# Mutating a minibinder against a Bacteroidales flavodoxin family protein

The target, a flavodoxin family protein from Bacteroidales: MNKDLRKVVILLAHPNIKGSQANKALIDAVSDIEGVAVFNLYELSEDIAFNVDEWSKIISDASAVIYQFPFYWMSAPSLLKKWQDEVFTHLSKTPAVAGKPLMIVTTTGSEYDAYRSGGRNRFTTDELLRPYQGSAIHSGMAWQTPIVVYGMGTADAGKNIAEGANSYKQRIEMLINSSNAGNNW

The starting minibinder, 94 residues long: MSEEELLKELKEKAEEVIKKLKKNPKVSKAEVYVDDKGNLIMKVRPKGKDIPLDLIFYVYELLGDHGIVVKTMSFEDDEEGRKVARMKLTPEKK

The predicted pose of the binder on its target:
Amino acid sequence: MNKDLRKVVILLAHPNIKGSQANKALIDAVSDIEGVAVFNLYELSEDIAFNVDEWSKIISDASAVIYQFPFYWMSAPSLLKKWQDEVFTHLSKTPAVAGKPLMIVTTTGSEYDAYRSGGRNRFTTDELLRPYQGSAIHSGMAWQTPIVVYGMGTADAGKNIAEGANSYKQRIEMLINSSNAGNNW
Amino acid sequence: MSEEELLKELKEKAEEVIKKLKKNPKVSKAEVYVDDKGNLIMKVRPKGKDIPLDLIFYVYELLGDHGIVVKTMSFEDDEEGRKVARMKLTPEKK
Repeated sequence: MNKDLRKVVILLAHPNIKGSQANKALIDAVSDIEGVAVFNLYELSEDIAFNVDEWSKIISDASAVIYQFPFYWMSAPSLLKKWQDEVFTHLSKTPAVAGKPLMIVTTTGSEYDAYRSGGRNRFTTDELLRPYQGSAIHSGMAWQTPIVVYGMGTADAGKNIAEGANSYKQRIEMLINSSNAGNNW
Repeated sequence: MSEEELLKELKEKAEEVIKKLKKNPKVSKAEVYVDDKGNLIMKVRPKGKDIPLDLIFYVYELLGDHGIVVKTMSFEDDEEGRKVARMKLTPEKK
């Protein structure tokens, strides 16, 4: 039916996107790129459980999936986990996700140096995002290098947002151009 | 056929979709317009505070039945602070 566009589906998990400086700016930078569909999980009217059949269709039509969220307690806000438990559980190792790129876009309050072996947060963001990487690989998805926009609590926030938005745009364009081709290395 | 003629034809098809959307009990407002960059934009506002996923599917299916493709989709607030699904539209390829 609609096979002319490659779709990048962004699962945005932000409980207050209107009040977000960074996540709002990142979404605004990419939401008009042809082939992008943004679903804020906190803005959908889902009662008790996510509808697996509907989500299966959305994910099956997508060429790539992005999880975007503010970094809360070294992870994503809870509704993304609920989505994984209820929806991703049924999509894992199916044609809906097999071989498809998965990328994380997240934002942190602390600066980059806090997320180092010797920093005050002790662990890199790659280490803290390991459960998402593990679940993506286990499900048969192609893990992509995350985009992490650091330092929302610092004087560098505006600069880091601008650089992150530019990287996000470039990465989405790459995902769209290489869609259907997890083999285009 | 000129770009203006194609856009006019696309807008007419989208207006037929709007008429059907307004009959859906989950829709409080639906509109289509051409923005200042020449894009055909559709906005659908649900009756509730949040957007039902099945309404998005219904819109996609209805647009597809009329030969219309959704280029982009995202959520935003309208001028009244209500959540809307915003879609940029293009004709389905032949």

The site centres on target Gly35 to Val38, whose backbone pairs with the binder's third strand. Beside it, target Phe39, Leu44, Trp55 and Ile58 form a hydrophobic patch. The target's rim carries acidic Asp32, Glu34, Glu43 and Glu54, along with basic Lys18 and Lys57.

All structures and binding effects here are computed, so they are plausible estimates rather than measurements. Each mutation is made in the binder and compared with the best design so far.

## 1. Thr72 to Lys

What happens when Thr72, in the third strand, becomes Lys?

Result: The mutant scores far below the starting design. Threonine rests against target Asp32, whereas the lysine mutant cannot be placed reliably. Although lysine complements the acid's charge, the strand may need a compact, branched residue here.

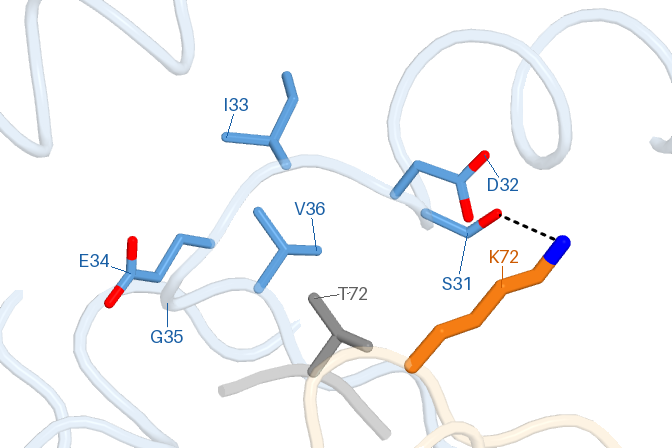
Thr72 to Lys near target Asp32 and Glu34, with the old side chain gray, the new one orange and target residues blue. Dashes in these pictures mark polar contacts in a single prediction; the text goes by what most predictions agree on, which may be fewer bonds.

## 2. Arg86 to Lys

Can Lys stand in for Arg86 in the fourth strand?

Result: The two designs score about the same. Arginine's salt bridge to target Asp32 is lost, and lysine finds no lasting contact. Binder Lys88 also pairs with that acid in the starting design, which may make the arginine dispensable. The mutation is not kept.

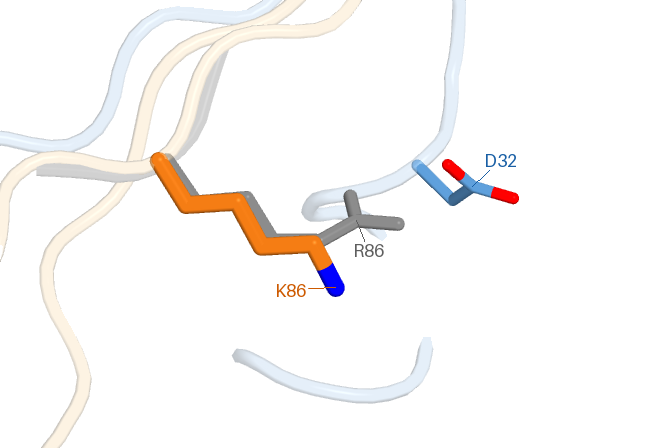
Arg86 to Lys beside target Asp32.

## 3. Asp77 to Lys

How does reversing a third-strand charge, Asp77 to Lys, affect the design?

Result: It is predicted to diminish binding greatly. Aspartate forms a salt bridge with target Lys18 while lying near target Glu43. The mutant has no dependable docking position, perhaps because repulsion from target Lys18 outweighs any attraction to the glutamate.

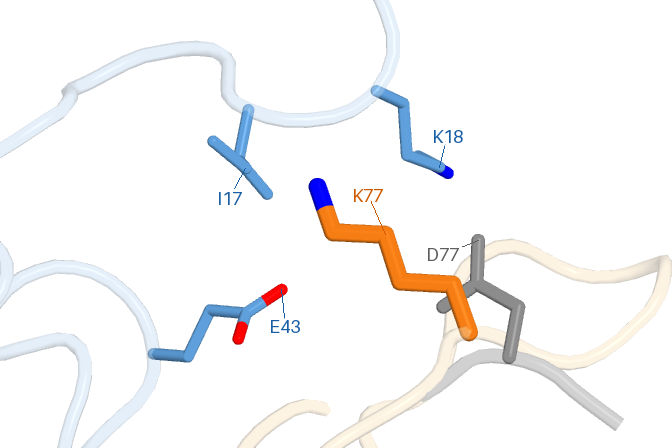
Asp77 to Lys, overlaid on the earlier pose, with target Ile17, Lys18 and Glu43.

## 4. Phe57 to Asp

What does Phe57 to Asp do in the second helix?

Result: This mutant underperforms badly in silico. The ring lies against target Glu54, Lys57 and Ile58, and with aspartate the complex becomes uncertain. Aspartate probably gives up hydrophobic contact while bringing a negative charge toward target Glu54.

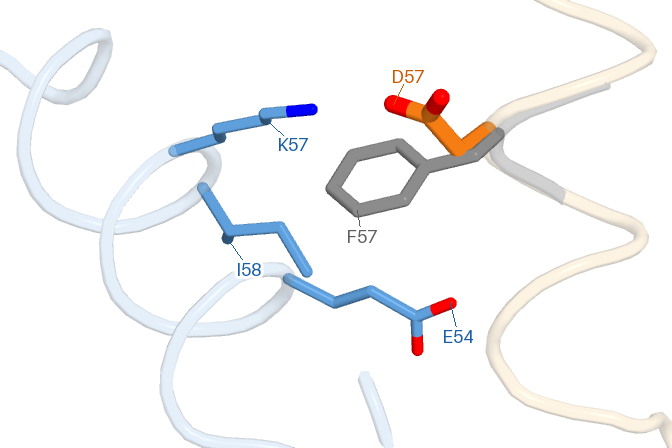
Phe57 to Asp, overlaid on the earlier pose, with target Glu54, Lys57 and Ile58.

## 5. Asp54 to His

How does Asp54 to His fare in the same helix?

Result: It outperforms the starting design in silico and is carried forward. Binder Asp54 sits close to another negative charge, target Glu54. Histidine only grazes that residue, so the gain likely comes from relieving repulsion.

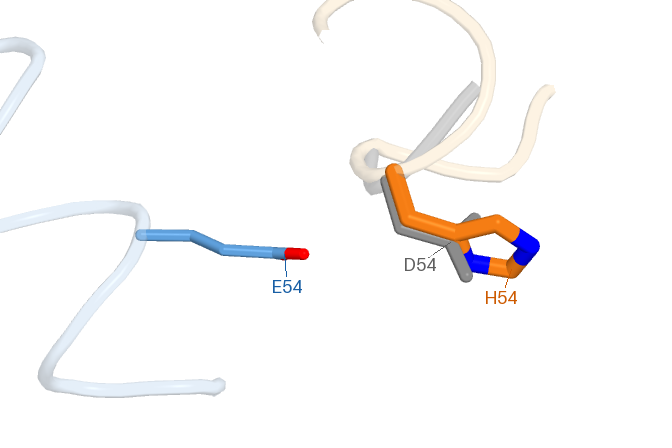
Binder Asp54 to His beside target Glu54.

## 6. Thr72 to Tyr

What follows when Thr72 to Tyr puts a ring on the third strand?

Result: The mutant scores far below the best design so far. Threonine's contact with target Asp32 gives way to an unreliable placement of the binder. Tyrosine, like lysine, is longer and lacks threonine's strand-favoring branch near the backbone, which may explain both outcomes.

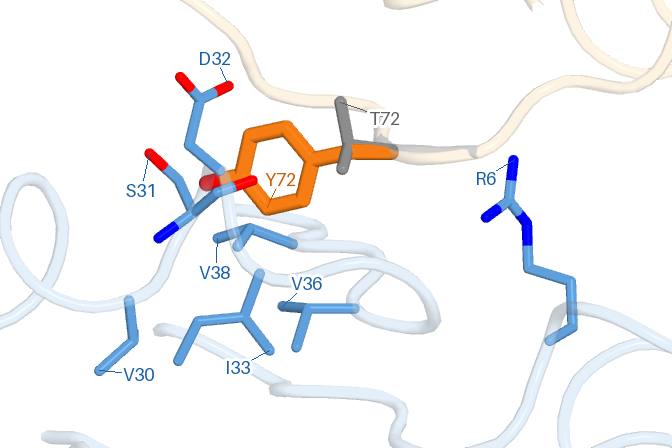
Thr72 to Tyr, overlaid on the earlier pose, near target Ser31, Asp32 and Ile33.

## 7. Lys83 to Asn

What is the effect of Lys83 to Asn in the fourth strand?

Result: The mutation is predicted to diminish binding. Lysine lies along target Glu43, while asparagine hydrogen-bonds to that residue's backbone. The new bond apparently does not repay the loss of a long, positive side chain beside an acid.

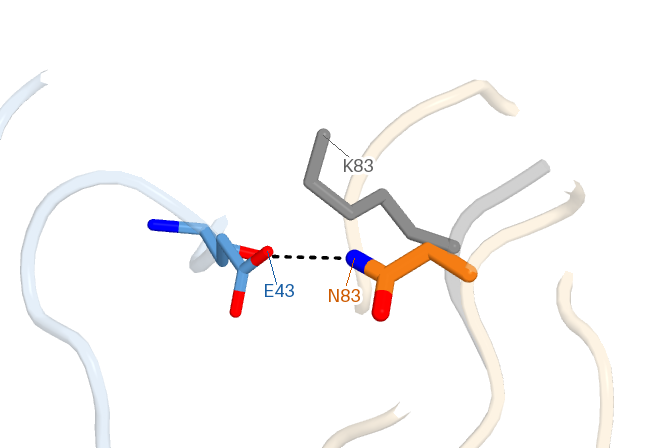
Lys83 to Asn beside target Glu43.

## 8. Asp77 to Glu

Does lengthening an acid, Asp77 to Glu, make a difference?

Result: The mutant is roughly level in silico, and Asp77 stays. Glutamate preserves the contact and salt bridge with target Lys18 and no longer sits close to target Glu43. Together with the lysine mutant, this suggests that charge matters more here than length.

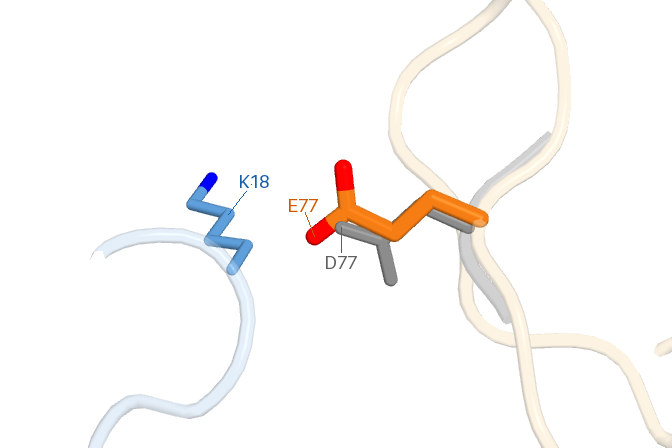
Asp77 to Glu beside target Lys18.

## 9. Met73 to Arg

What happens with Met73 to Arg, midway along the third strand?

Result: It underperforms by a wide margin in silico. Methionine makes backbone hydrogen bonds with target Val36 and Val38 and nestles against target Ala37 and Phe39. No trustworthy complex emerges with arginine, presumably because burying its charge on this nonpolar surface disrupts the strand pairing.

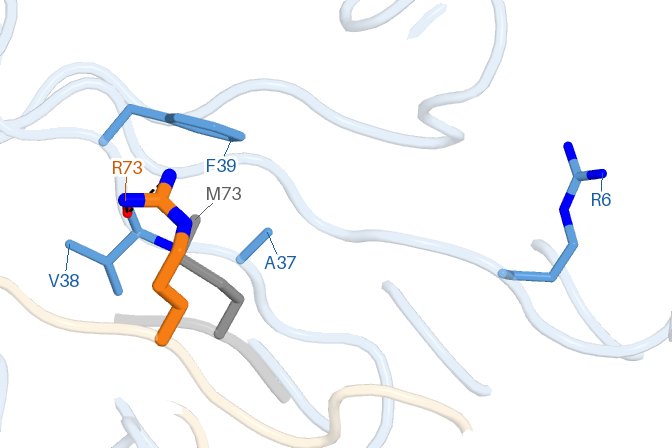
Met73 to Arg near target Ala37, Val38 and Phe39.

## 10. Ile51 to Phe

How does the loop before the second helix respond to Ile51 to Phe?

Result: The change is predicted to diminish binding sharply. Isoleucine's backbone hydrogen-bonds to target Glu43 and Ser45, while the mutant's position is unresolved. Backbone contacts alone do not explain this, though the ring might distort the loop that presents them.

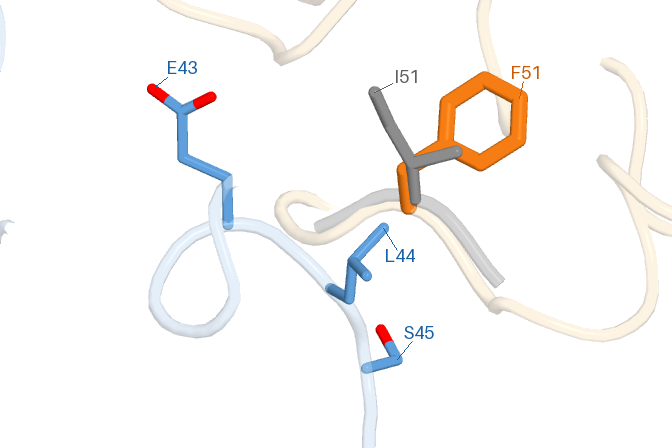
Ile51 to Phe with target Glu43, Leu44 and Ser45.

## 11. Val69 to Leu

What comes of Val69 to Leu in the third strand?

Result: Predicted binding is essentially unchanged, so valine remains. Valine brushes target Asn2 and Leu5, and leucine settles more fully against Leu5. Extra packing near the target's N-terminus seems to count for little.

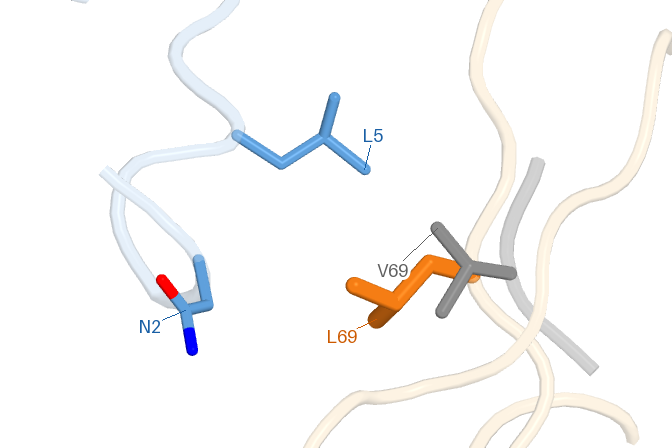
Val69 to Leu with target Asn2 and Leu5.

## 12. Tyr60 to Arg

How does Tyr60 to Arg fare in the second helix?

Result: It scores below the best design so far. Tyrosine lightly touches target Asn2 and Arg6, while arginine only just reaches target Asp61. Elsewhere, binder Lys83 ends up near the like charge of target Lys18. That repulsion may contribute, since the faint local contacts explain little.

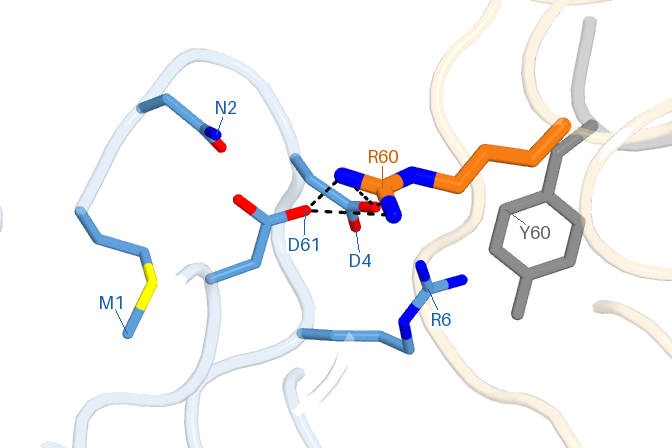
Tyr60 to Arg near target Asn2, Arg6 and Asp61.

## 13. Tyr60 to Asn

What about a small, neutral replacement, Tyr60 to Asn?

Result: This mutant scores on a par with the best design so far and is not adopted. Asparagine loses the light contacts with target Asn2 and Arg6 and gains no stable ones. The ring therefore looks optional, and arginine's penalty probably reflects its own charge or length.

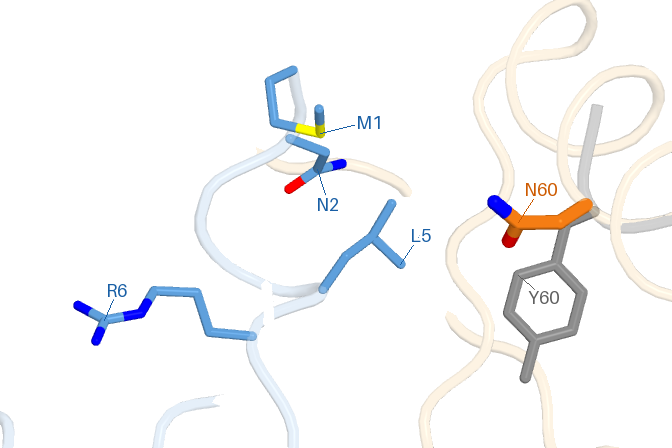
Tyr60 to Asn near target Asn2, Leu5 and Arg6.

## 14. Ser74 to Glu

What does Ser74 to Glu do in the third strand?

Result: The mutant underperforms severely in silico. Serine fits against target Val38, but with glutamate no convincing arrangement is found. A larger, charged group may crowd the paired strands or be repelled by nearby target Asp32.

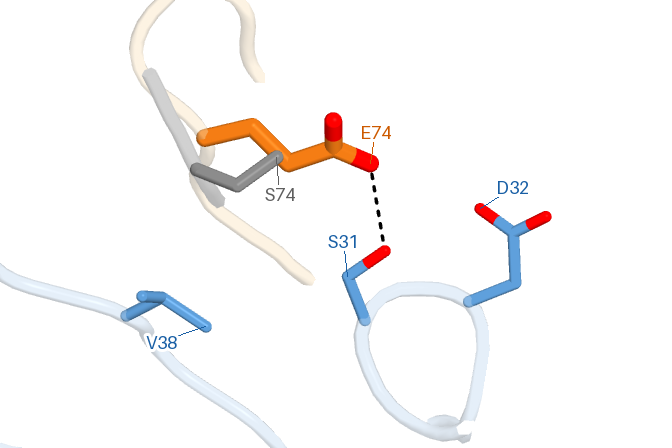
Ser74 to Glu with target Ser31, Asp32 and Val38.

## 15. Asp50 to Lys

How does reversing a loop charge, Asp50 to Lys, affect the design?

Result: It is predicted to boost binding greatly and is carried forward alongside His54. Both side chains lie against target Glu43, Leu44 and Ser45, but lysine adds a hydrogen bond to the backbone of target Tyr42. Binder Asp77 also ceases to sit close to target Glu43. The added bond and a better charge match plausibly both help.

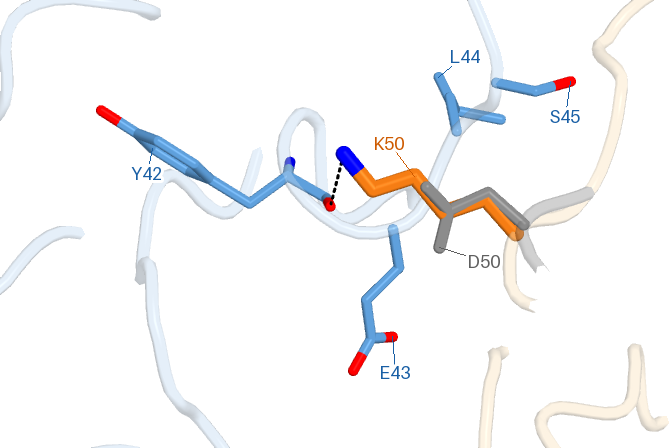
Asp50 to Lys with target Tyr42, Glu43, Leu44 and Ser45.

## 16. Thr72 to Trp

What happens when Thr72 becomes Trp, the largest residue?

Result: The mutant scores below the best design so far. Tryptophan extends threonine's contact with target Asp32 to Ile33 and Glu34 and hydrogen-bonds to the Asp32 backbone, while binder Lys88 gains a salt bridge to target Glu34. However, binder Lys50 loses its bond to target Tyr42, and binder Met73 leaves target Ala37. Accommodating the ring seems to disturb more valuable contacts.

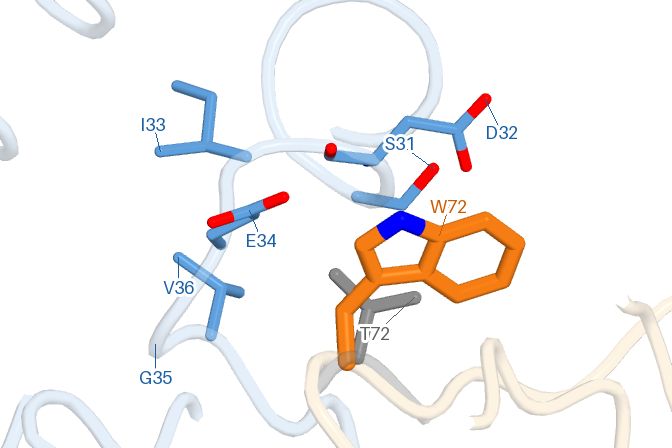
Thr72 to Trp near target Asp32, Ile33 and Glu34.

## 17. Phe57 to Val

What is the effect of a smaller hydrophobic residue, Phe57 to Val, in the second helix?

Result: It scores above the best design so far and is kept. Valine retains the ring's contacts with target Glu54 and Ile58 but releases target Lys57, which now forms a salt bridge with binder Glu61. Binder His54 gains a backbone hydrogen bond with target Glu54. Unlike aspartate, valine stays nonpolar, and its smaller size may let the helix settle closer.

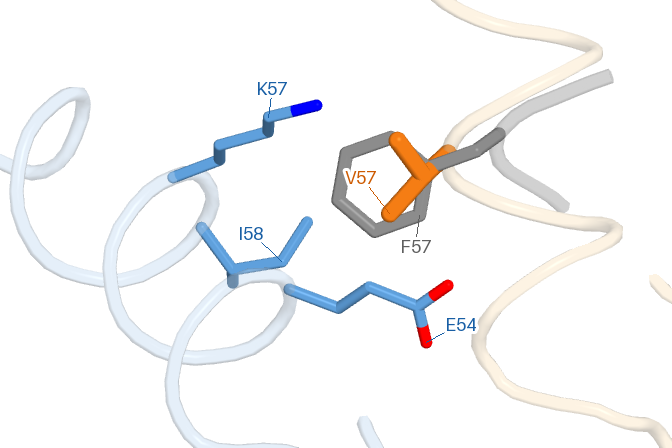
Binder Phe57 to Val with target Glu54, Lys57 and Ile58.

## Which design is best overall?

The design combining Asp50 to Lys, Asp54 to His and Phe57 to Val scores far above the start, and its interface is predicted with confidence.

Its sequence: MSEEELLKELKEKAEEVIKKLKKNPKVSKAEVYVDDKGNLIMKVRPKGKKIPLHLIVYVYELLGDHGIVVKTMSFEDDEEGRKVARMKLTPEKK

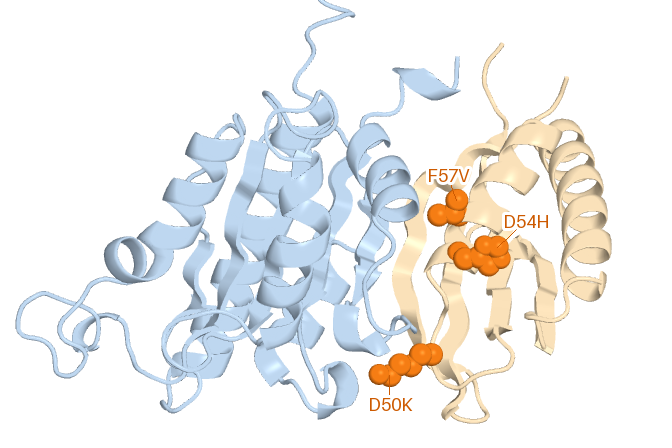
The final complex, with the target pale blue, the binder pale orange and side chains that differ from the start as orange spheres.

## What does this target want from a binder?

The predictions favor a strand paired with target Gly35 to Val38 through binder Lys71 and Met73, with nonpolar binder Leu53, Ile56, Met73 and Phe75 covering target Phe39. On the binder, they also favor compact Thr72 and Ser74, Ile51 in the loop, and a small hydrophobic residue at 57 against target Ile58.

Around that core, they favor matched charges: lysines at binder 50 and 83 near target Glu43, an acid at 77 for target Lys18, and histidine over aspartate at 54, facing target Glu54. Binder positions 69 and 86 tolerate conservative changes, and 60 accepts asparagine but fares worse with arginine. The modelled results argue against bulk at binder 51, 72 or 74, charge at 57 or 73, and extra contacts gained at the expense of the core.